The target is an ABM domain-containing protein: MAITINIYYSGTNGGAREFAKEMIASGIVEAIRAEKGNSRYEYFFPMDDEETVLLIDSWTDQEALDKHHASPMMTRITELREKYDLHMKVERYVSDVTDPLTKDAAFIRK

The starting binder is a nanobody (VHH), numbered sequentially along its chain: QVQLQESGGGLVQAGGSLRLSCAASGSLSPDYVMGWYRQAPGKQREFVAISTEDRTRYAGSVKGRFTISRDNAKNTVYLQMNSLEPEDTAVYYCNVIDKADQYWGQGTQVTVSA

All structures and changes in binding described here come from computation, and none has been measured in the lab.

Consider R57K with A100N. Relative to the starting design, which is the first template, predicted affinity is lowered. The model cannot place this variant reliably, so only the old contacts can be read. In the binder's CDR2, R57 forms a salt bridge with target E30 and lies against target R33 and A34, while A100 in CDR3 rests on target T75. Lysine keeps the charge but lacks arginine's flat guanidinium group, and asparagine adds polar bulk. Either could be responsible.

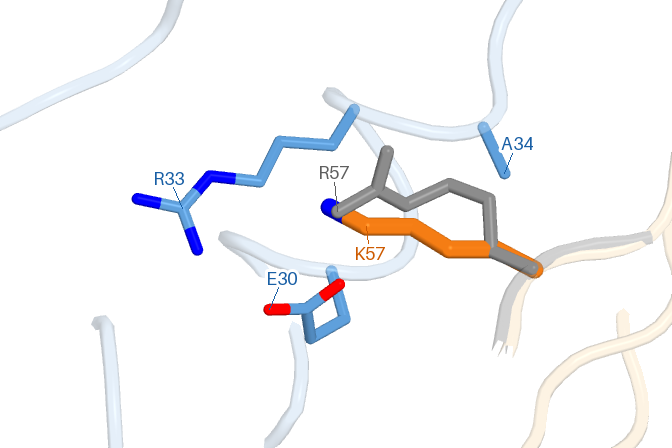
Binder R57K, overlaid on the template's pose, beside target E30, R33 and A34, with the old side chain gray, the new one orange and target residues blue. Dashes in these pictures mark polar contacts in a single prediction; a bond that most other predictions lack is treated as absent in the text.

Were the binder to take on R57N alone, the expected result would be a loss of binding. Again no dependable pose emerges. Asparagine is short and neutral and cannot keep the salt bridge to target E30. That pairing seems to be worth more than the cost of holding arginine near the like charge of target R33.

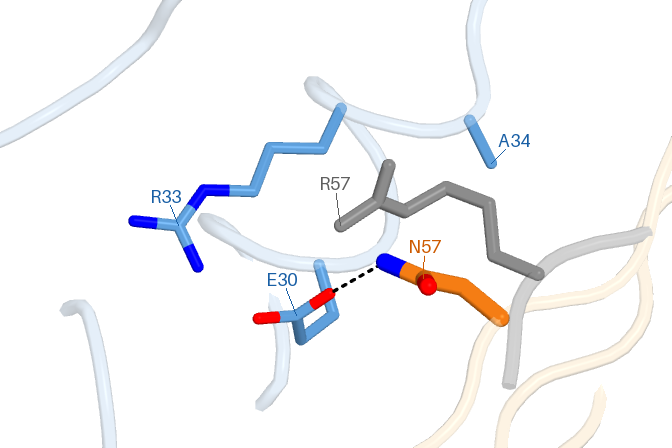
Binder R57N with target E30, R33 and A34.

Variant D31G with Q102N; predicted affinity greatly increased relative to the template. Binder position 31, in CDR1, makes no lasting contact as either residue. In CDR3, the shorter N102 keeps the hydrogen bond to the backbone of target S26 but gives up glutamine's packing there and its bond to target R76. Binder R45 and D54 gain hydrogen bonds to the backbone of target A25 and K36, respectively. The binder may be seating better as a whole, though neither substitution can be credited alone. Both enter the template.

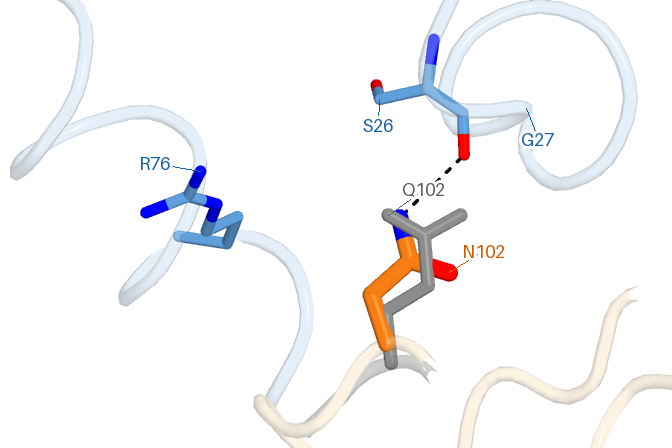
Binder Q102N with target S26, G27 and R76.

N102E, when placed in the template, shifts predicted binding sharply for the worse. The variant has no trustworthy pose. Binder N102 hydrogen-bonds to the backbone of target S26, and an amide can donate to a backbone carbonyl where a carboxylate cannot. Losing the donor and bringing a charge to this spot are both plausible causes.

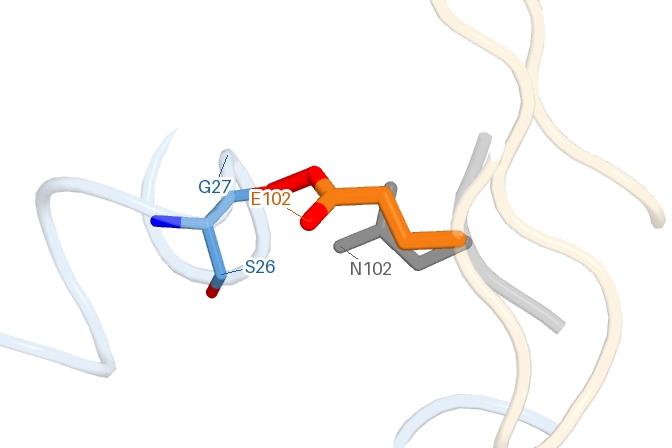
Binder N102E with target S26 and G27.

Relative to the template, R55G with R57L greatly weakens the modelled association. The binder's position on the target becomes uncertain. In the template, CDR2 residue R55 hydrogen-bonds to the backbone of target R33, E35 and N38, where a helix gives way to a loop, and binder R57 pairs with target E30. Neither glycine nor leucine has a side chain that can do this polar work.

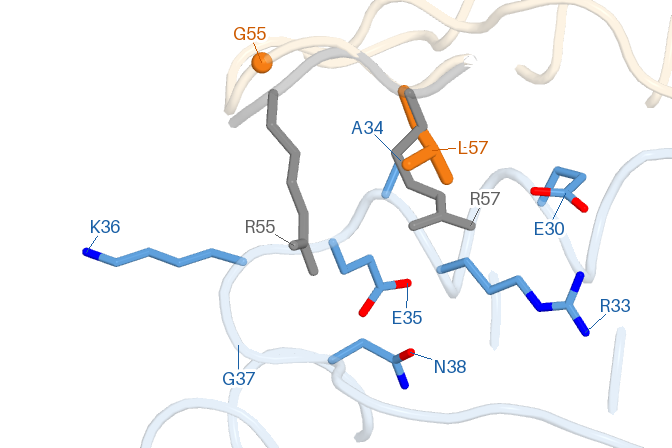
Binder R55G and R57L, overlaid on the template's pose, with target E30, R33, A34, E35 and N38.

For predicted binding, R55G on its own is harmful. Glycine holds no stable contact with the target, and nearby binder T52 loses both its packing and its backbone hydrogen bond at target A34. The added flexibility may loosen the CDR2 turn. The drop is smaller than in the previous variant, which suggests that R57L does damage of its own.

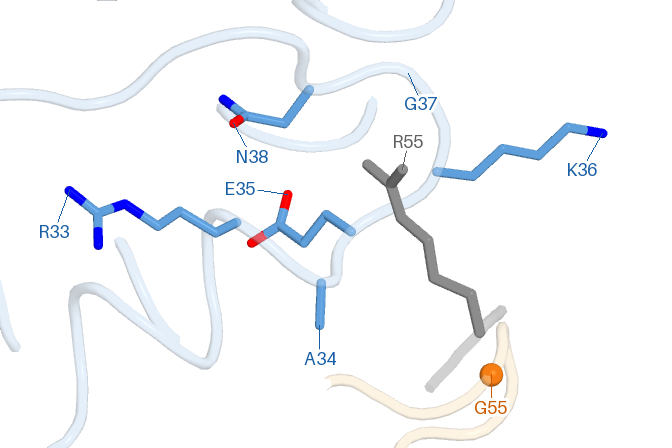
Binder R55G with target R33, A34, E35 and N38.

Consider I50P. Relative to the template, predicted affinity is greatly lowered. No convincing complex is found. Binder I50, at the start of CDR2, lies against target E30 and A31 on the face of a helix. Proline has less reach and no backbone NH, so it probably sacrifices that packing and distorts the strand leading into the loop.

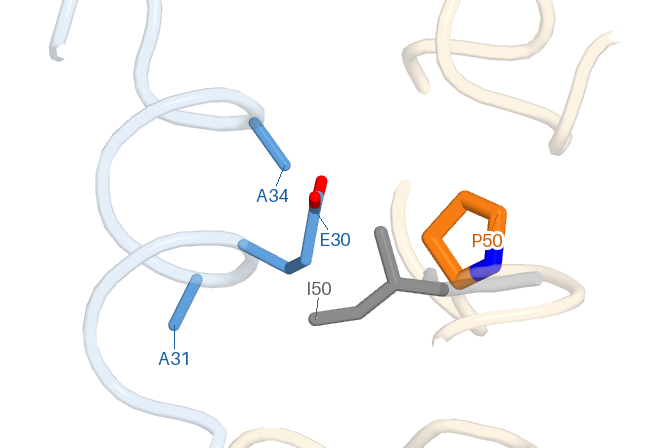
Binder I50P, overlaid on the template's pose, with target E30, A31 and A34.

Were the binder to take on I50L with I97L, the expected result would be a large loss of binding. Binder L50 still meets target E30 but no longer A31. In CDR3, I97 only grazes target S26, G27, I28 and A31, and leucine does the same without S26. Binder T52 loses its hold on target A34, and binder D54 its bond to the backbone of target K36. Leucine matches isoleucine in size but branches farther out, so shape appears to matter at one or both positions.

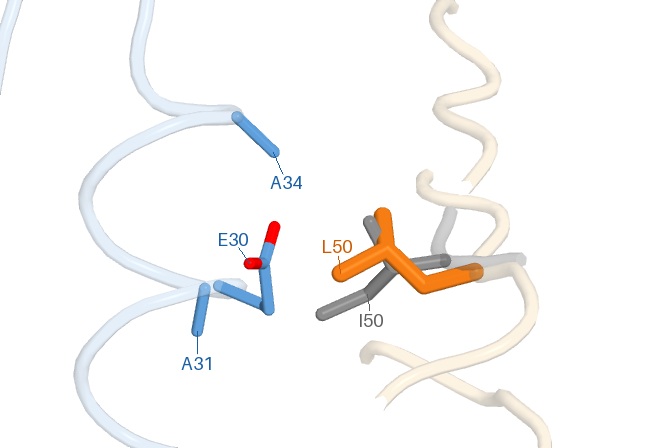
Binder I50L with target E30, A31 and A34.

Variant E53Q; predicted affinity about level with the template. Binder E53, in CDR2, only brushes target K67, and glutamine makes no persistent contact. The opposite charges evidently contribute little at this edge of the interface. The substitution is not kept.

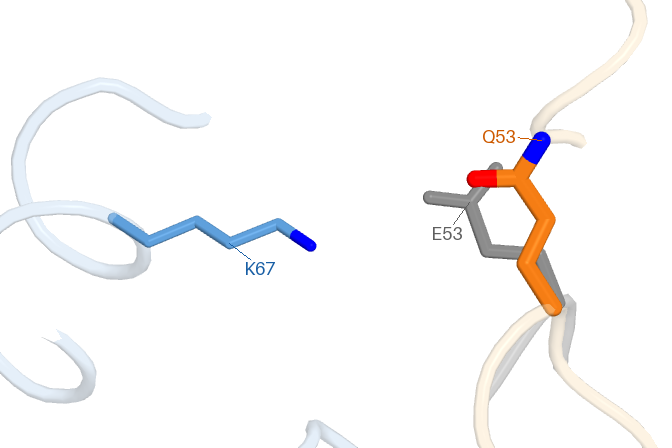
Binder E53Q with target K67.

D101G, when placed in the template, shifts predicted binding favorably. In CDR3, D101 has no regular partner, and glycine only skims target R76. The larger changes lie elsewhere: binder V33 now rests on target M73, binder I97 on target I28, and framework Y37 hydrogen-bonds to the backbone of target G27, while binder K99 leaves target P72. Glycine's backbone freedom may let CDR3 settle closer. D101G is carried forward.

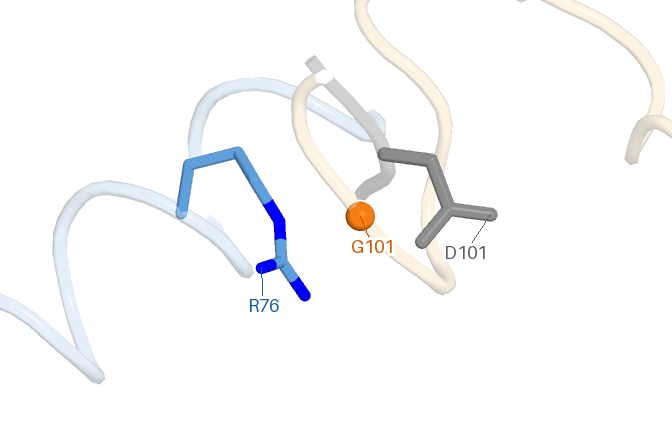
Binder D101G with target R76.

Relative to the template, I50T with I97P greatly weakens the modelled association. Binder T50 keeps target E30 but loses A31. Binder I97 spans target I28, M73 and R76, whereas proline reaches only M73. The newly gained contacts of binder V33 and Y37 disappear, although K99 returns to target P72. Both substitutions shrink a hydrophobic side chain that faces a target helix, which probably explains the loss, but their shares cannot be separated.

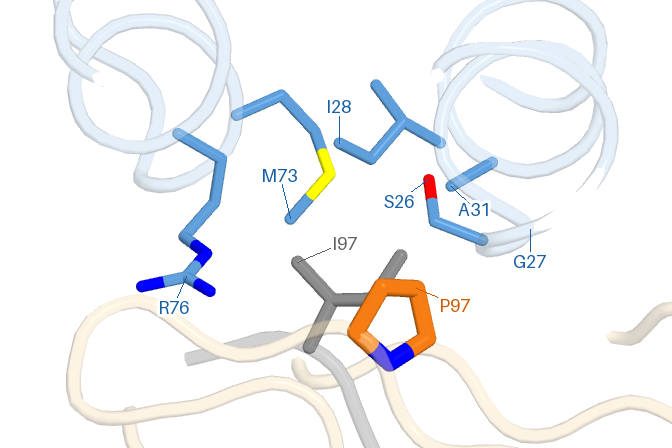
Binder I97P with target I28, M73 and R76.

For predicted binding, V33A is beneficial. Valine at this CDR1 position presses against target A31 and M73, and alanine makes only glancing contact with them. In exchange, binder D54 gains packing with target E35, binder I97 with target G27, and binder K99 with target P72. Binder Y37 and R55 lose hydrogen bonds to the backbone of target G27 and A34, respectively. A smaller side chain may leave room for the neighboring loops to fit better. V33A joins the template.

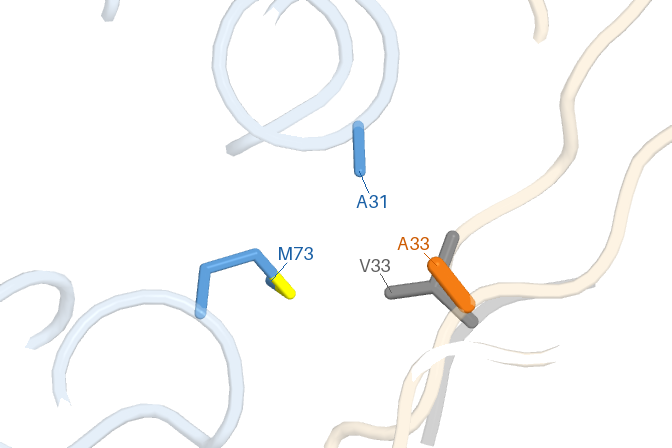
Binder V33A with target A31 and M73.

Consider T52I with G101A. Relative to the template, predicted affinity is greatly lowered. Binder I52 still lies against target A34 but has no hydroxyl to bond with its backbone, and binder A101 loses glycine's light touch on target R76. Binder D54 loses its contacts with target E35 and K36, and binder R55 moves in on them. The missing hydroxyl could explain this CDR2 rearrangement, but a stiffer CDR3 may also contribute to the loss.

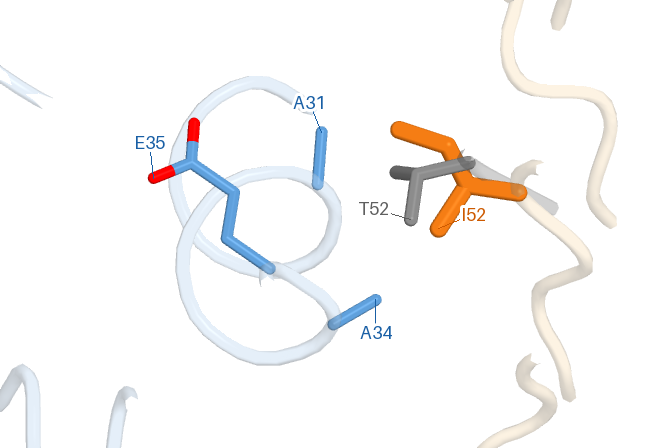
Binder T52I with target A31, A34 and E35.

Were the binder to take on I50R with R55N, the expected result would be a large loss of binding. The model settles on no reliable arrangement. Arginine puts a long, charged side chain where binder I50 fits against target E30 and A31, and asparagine is probably too short to reproduce the bonds of binder R55 to the backbone of target R33, E35 and N38. Earlier variants at position 50 make I50R a suspect, but it is not isolated here.

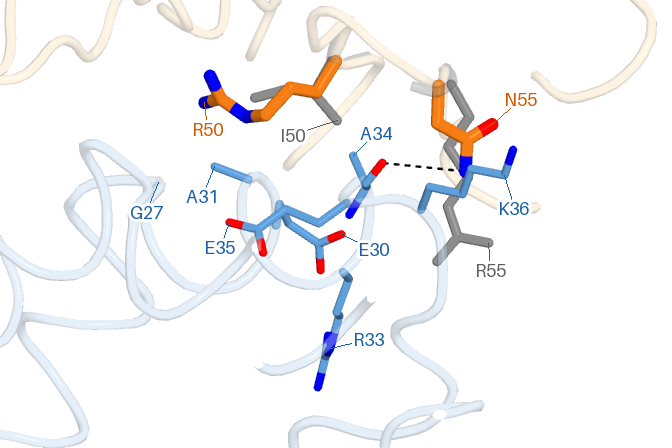
Binder I50R and R55N with target E30, A31, R33, A34 and E35.

Variant R55S with N102Q; predicted affinity roughly matched to the template. Binder S55 trades arginine's contacts for a hydrogen bond to the backbone of target A34. Binder Q102 loses the bond to the backbone of target S26, but lies against S26 and I28 and bonds to target R76. Binder N95 picks up the S26 backbone, binder I97 exchanges target R76 for A31, and binder D54 slips off target E35. Both substitutions may be tolerated, or their effects may cancel. The result also cautions against crediting Q102N for the earlier large gain. The template stays.

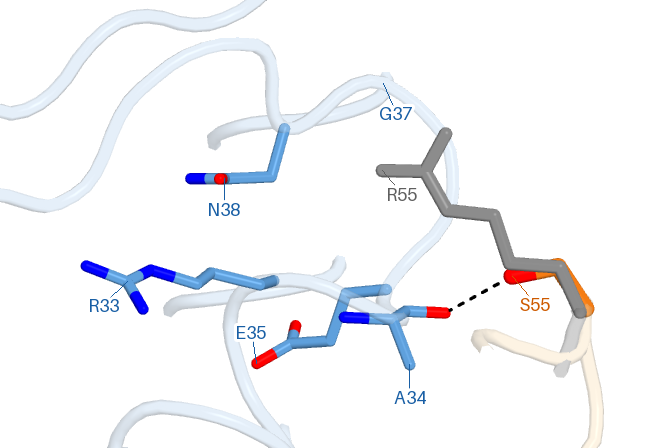
Binder R55S with target R33, A34, E35 and N38.

R57Y, when placed in the template, shifts predicted binding strongly for the worse. Tyrosine stays against target R33, but the salt bridge to target E30 and the contact with target A34 are gone. Although the repulsion from R33 is relieved, an aromatic ring is apparently no replacement for the charge pair.

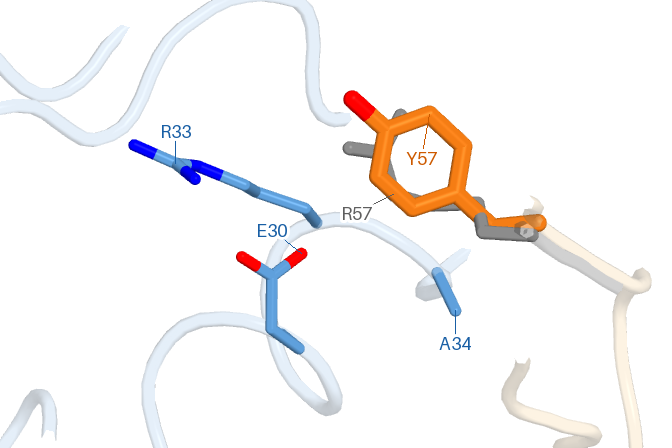
Binder R57Y with target E30, R33 and A34.

Relative to the template, S29T with I97G greatly weakens the modelled association. Binder position 29, in CDR1, stays clear of the target with either residue. Binder I97 fills the space among target G27, I28, M73 and R76, while glycine hardly reaches M73. The backbones of binder D98 and K99 also lose their hydrogen bonds to target R76. I97G is the likelier cause, since it removes packing that seems to hold CDR3 in place.

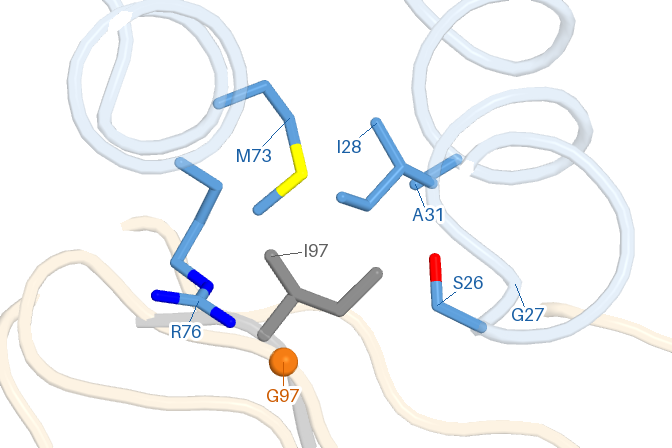
Binder I97G with target G27, I28, M73 and R76.

For predicted binding, R55S with K99R is of little consequence. Binder S55 again bonds to the backbone of target A34 in place of arginine's wider network. Binder R99 keeps lysine's packing with target P72 and T75 and its backbone bond to target R76, and adds hydrogen bonds to T75 and the backbone of target A70. These bring no net gain, perhaps because they only offset the change at position 55. Neither substitution is kept.

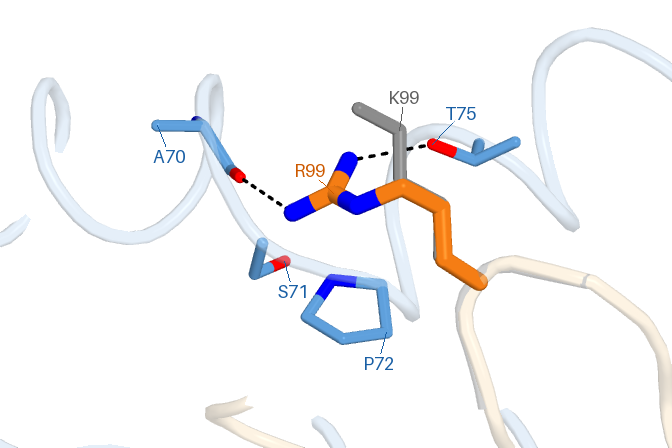
Binder K99R with target A70, P72 and T75.

The best design carries D31G, V33A, D101G and Q102N. It has a confidently modelled interface and is predicted to bind far better than the starting design: QVQLQESGGGLVQAGGSLRLSCAASGSLSPGYAMGWYRQAPGKQREFVAISTEDRTRYAGSVKGRFTISRDNAKNTVYLQMNSLEPEDTAVYYCNVIDKAGNYWGQGTQVTVSA

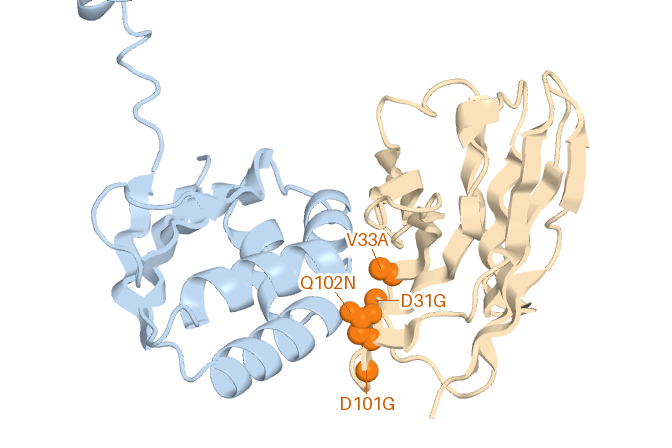
The final complex, with the target pale blue, the binder pale orange and the side chains that differ from the start as orange spheres.

The predictions favor a binder that combines snug packing against the target's helices with hydrogen bonds to its backbone. In CDR2, they favor arginine at 57 to pair with target E30, isoleucine at 50 against target E30 and A31, and threonine at 52 for the backbone of target A34. Binder D54 bonds to the backbone of target K36 and forms a salt bridge with target K67. Position 55 seems to need a side chain that bonds to the target backbone around the helix end, with arginine serving and serine holding level in paired substitutions.

In CDR3, the predictions favor isoleucine at 97 among target G27, I28, M73 and R76, supported by backbone bonds from binder 98 and 99 to target R76. A long basic side chain at 99 covers target P72 and T75, and a neutral amide at 102 suits target S26. The binder's framework residues Y37, R45, F47 and W104 complete the interface along target A25 to E30.

Small residues are favored at binder 33 and 101, and glycine at 31 is part of the largest gain, so improvement need not come from a new contact at the substituted position. The predictions argue against glutamate at 102, glycine at 55, proline at 50 and replacing R57. Every variant that alters I50, T52 or I97 also fares much worse, although most of that evidence comes from paired substitutions.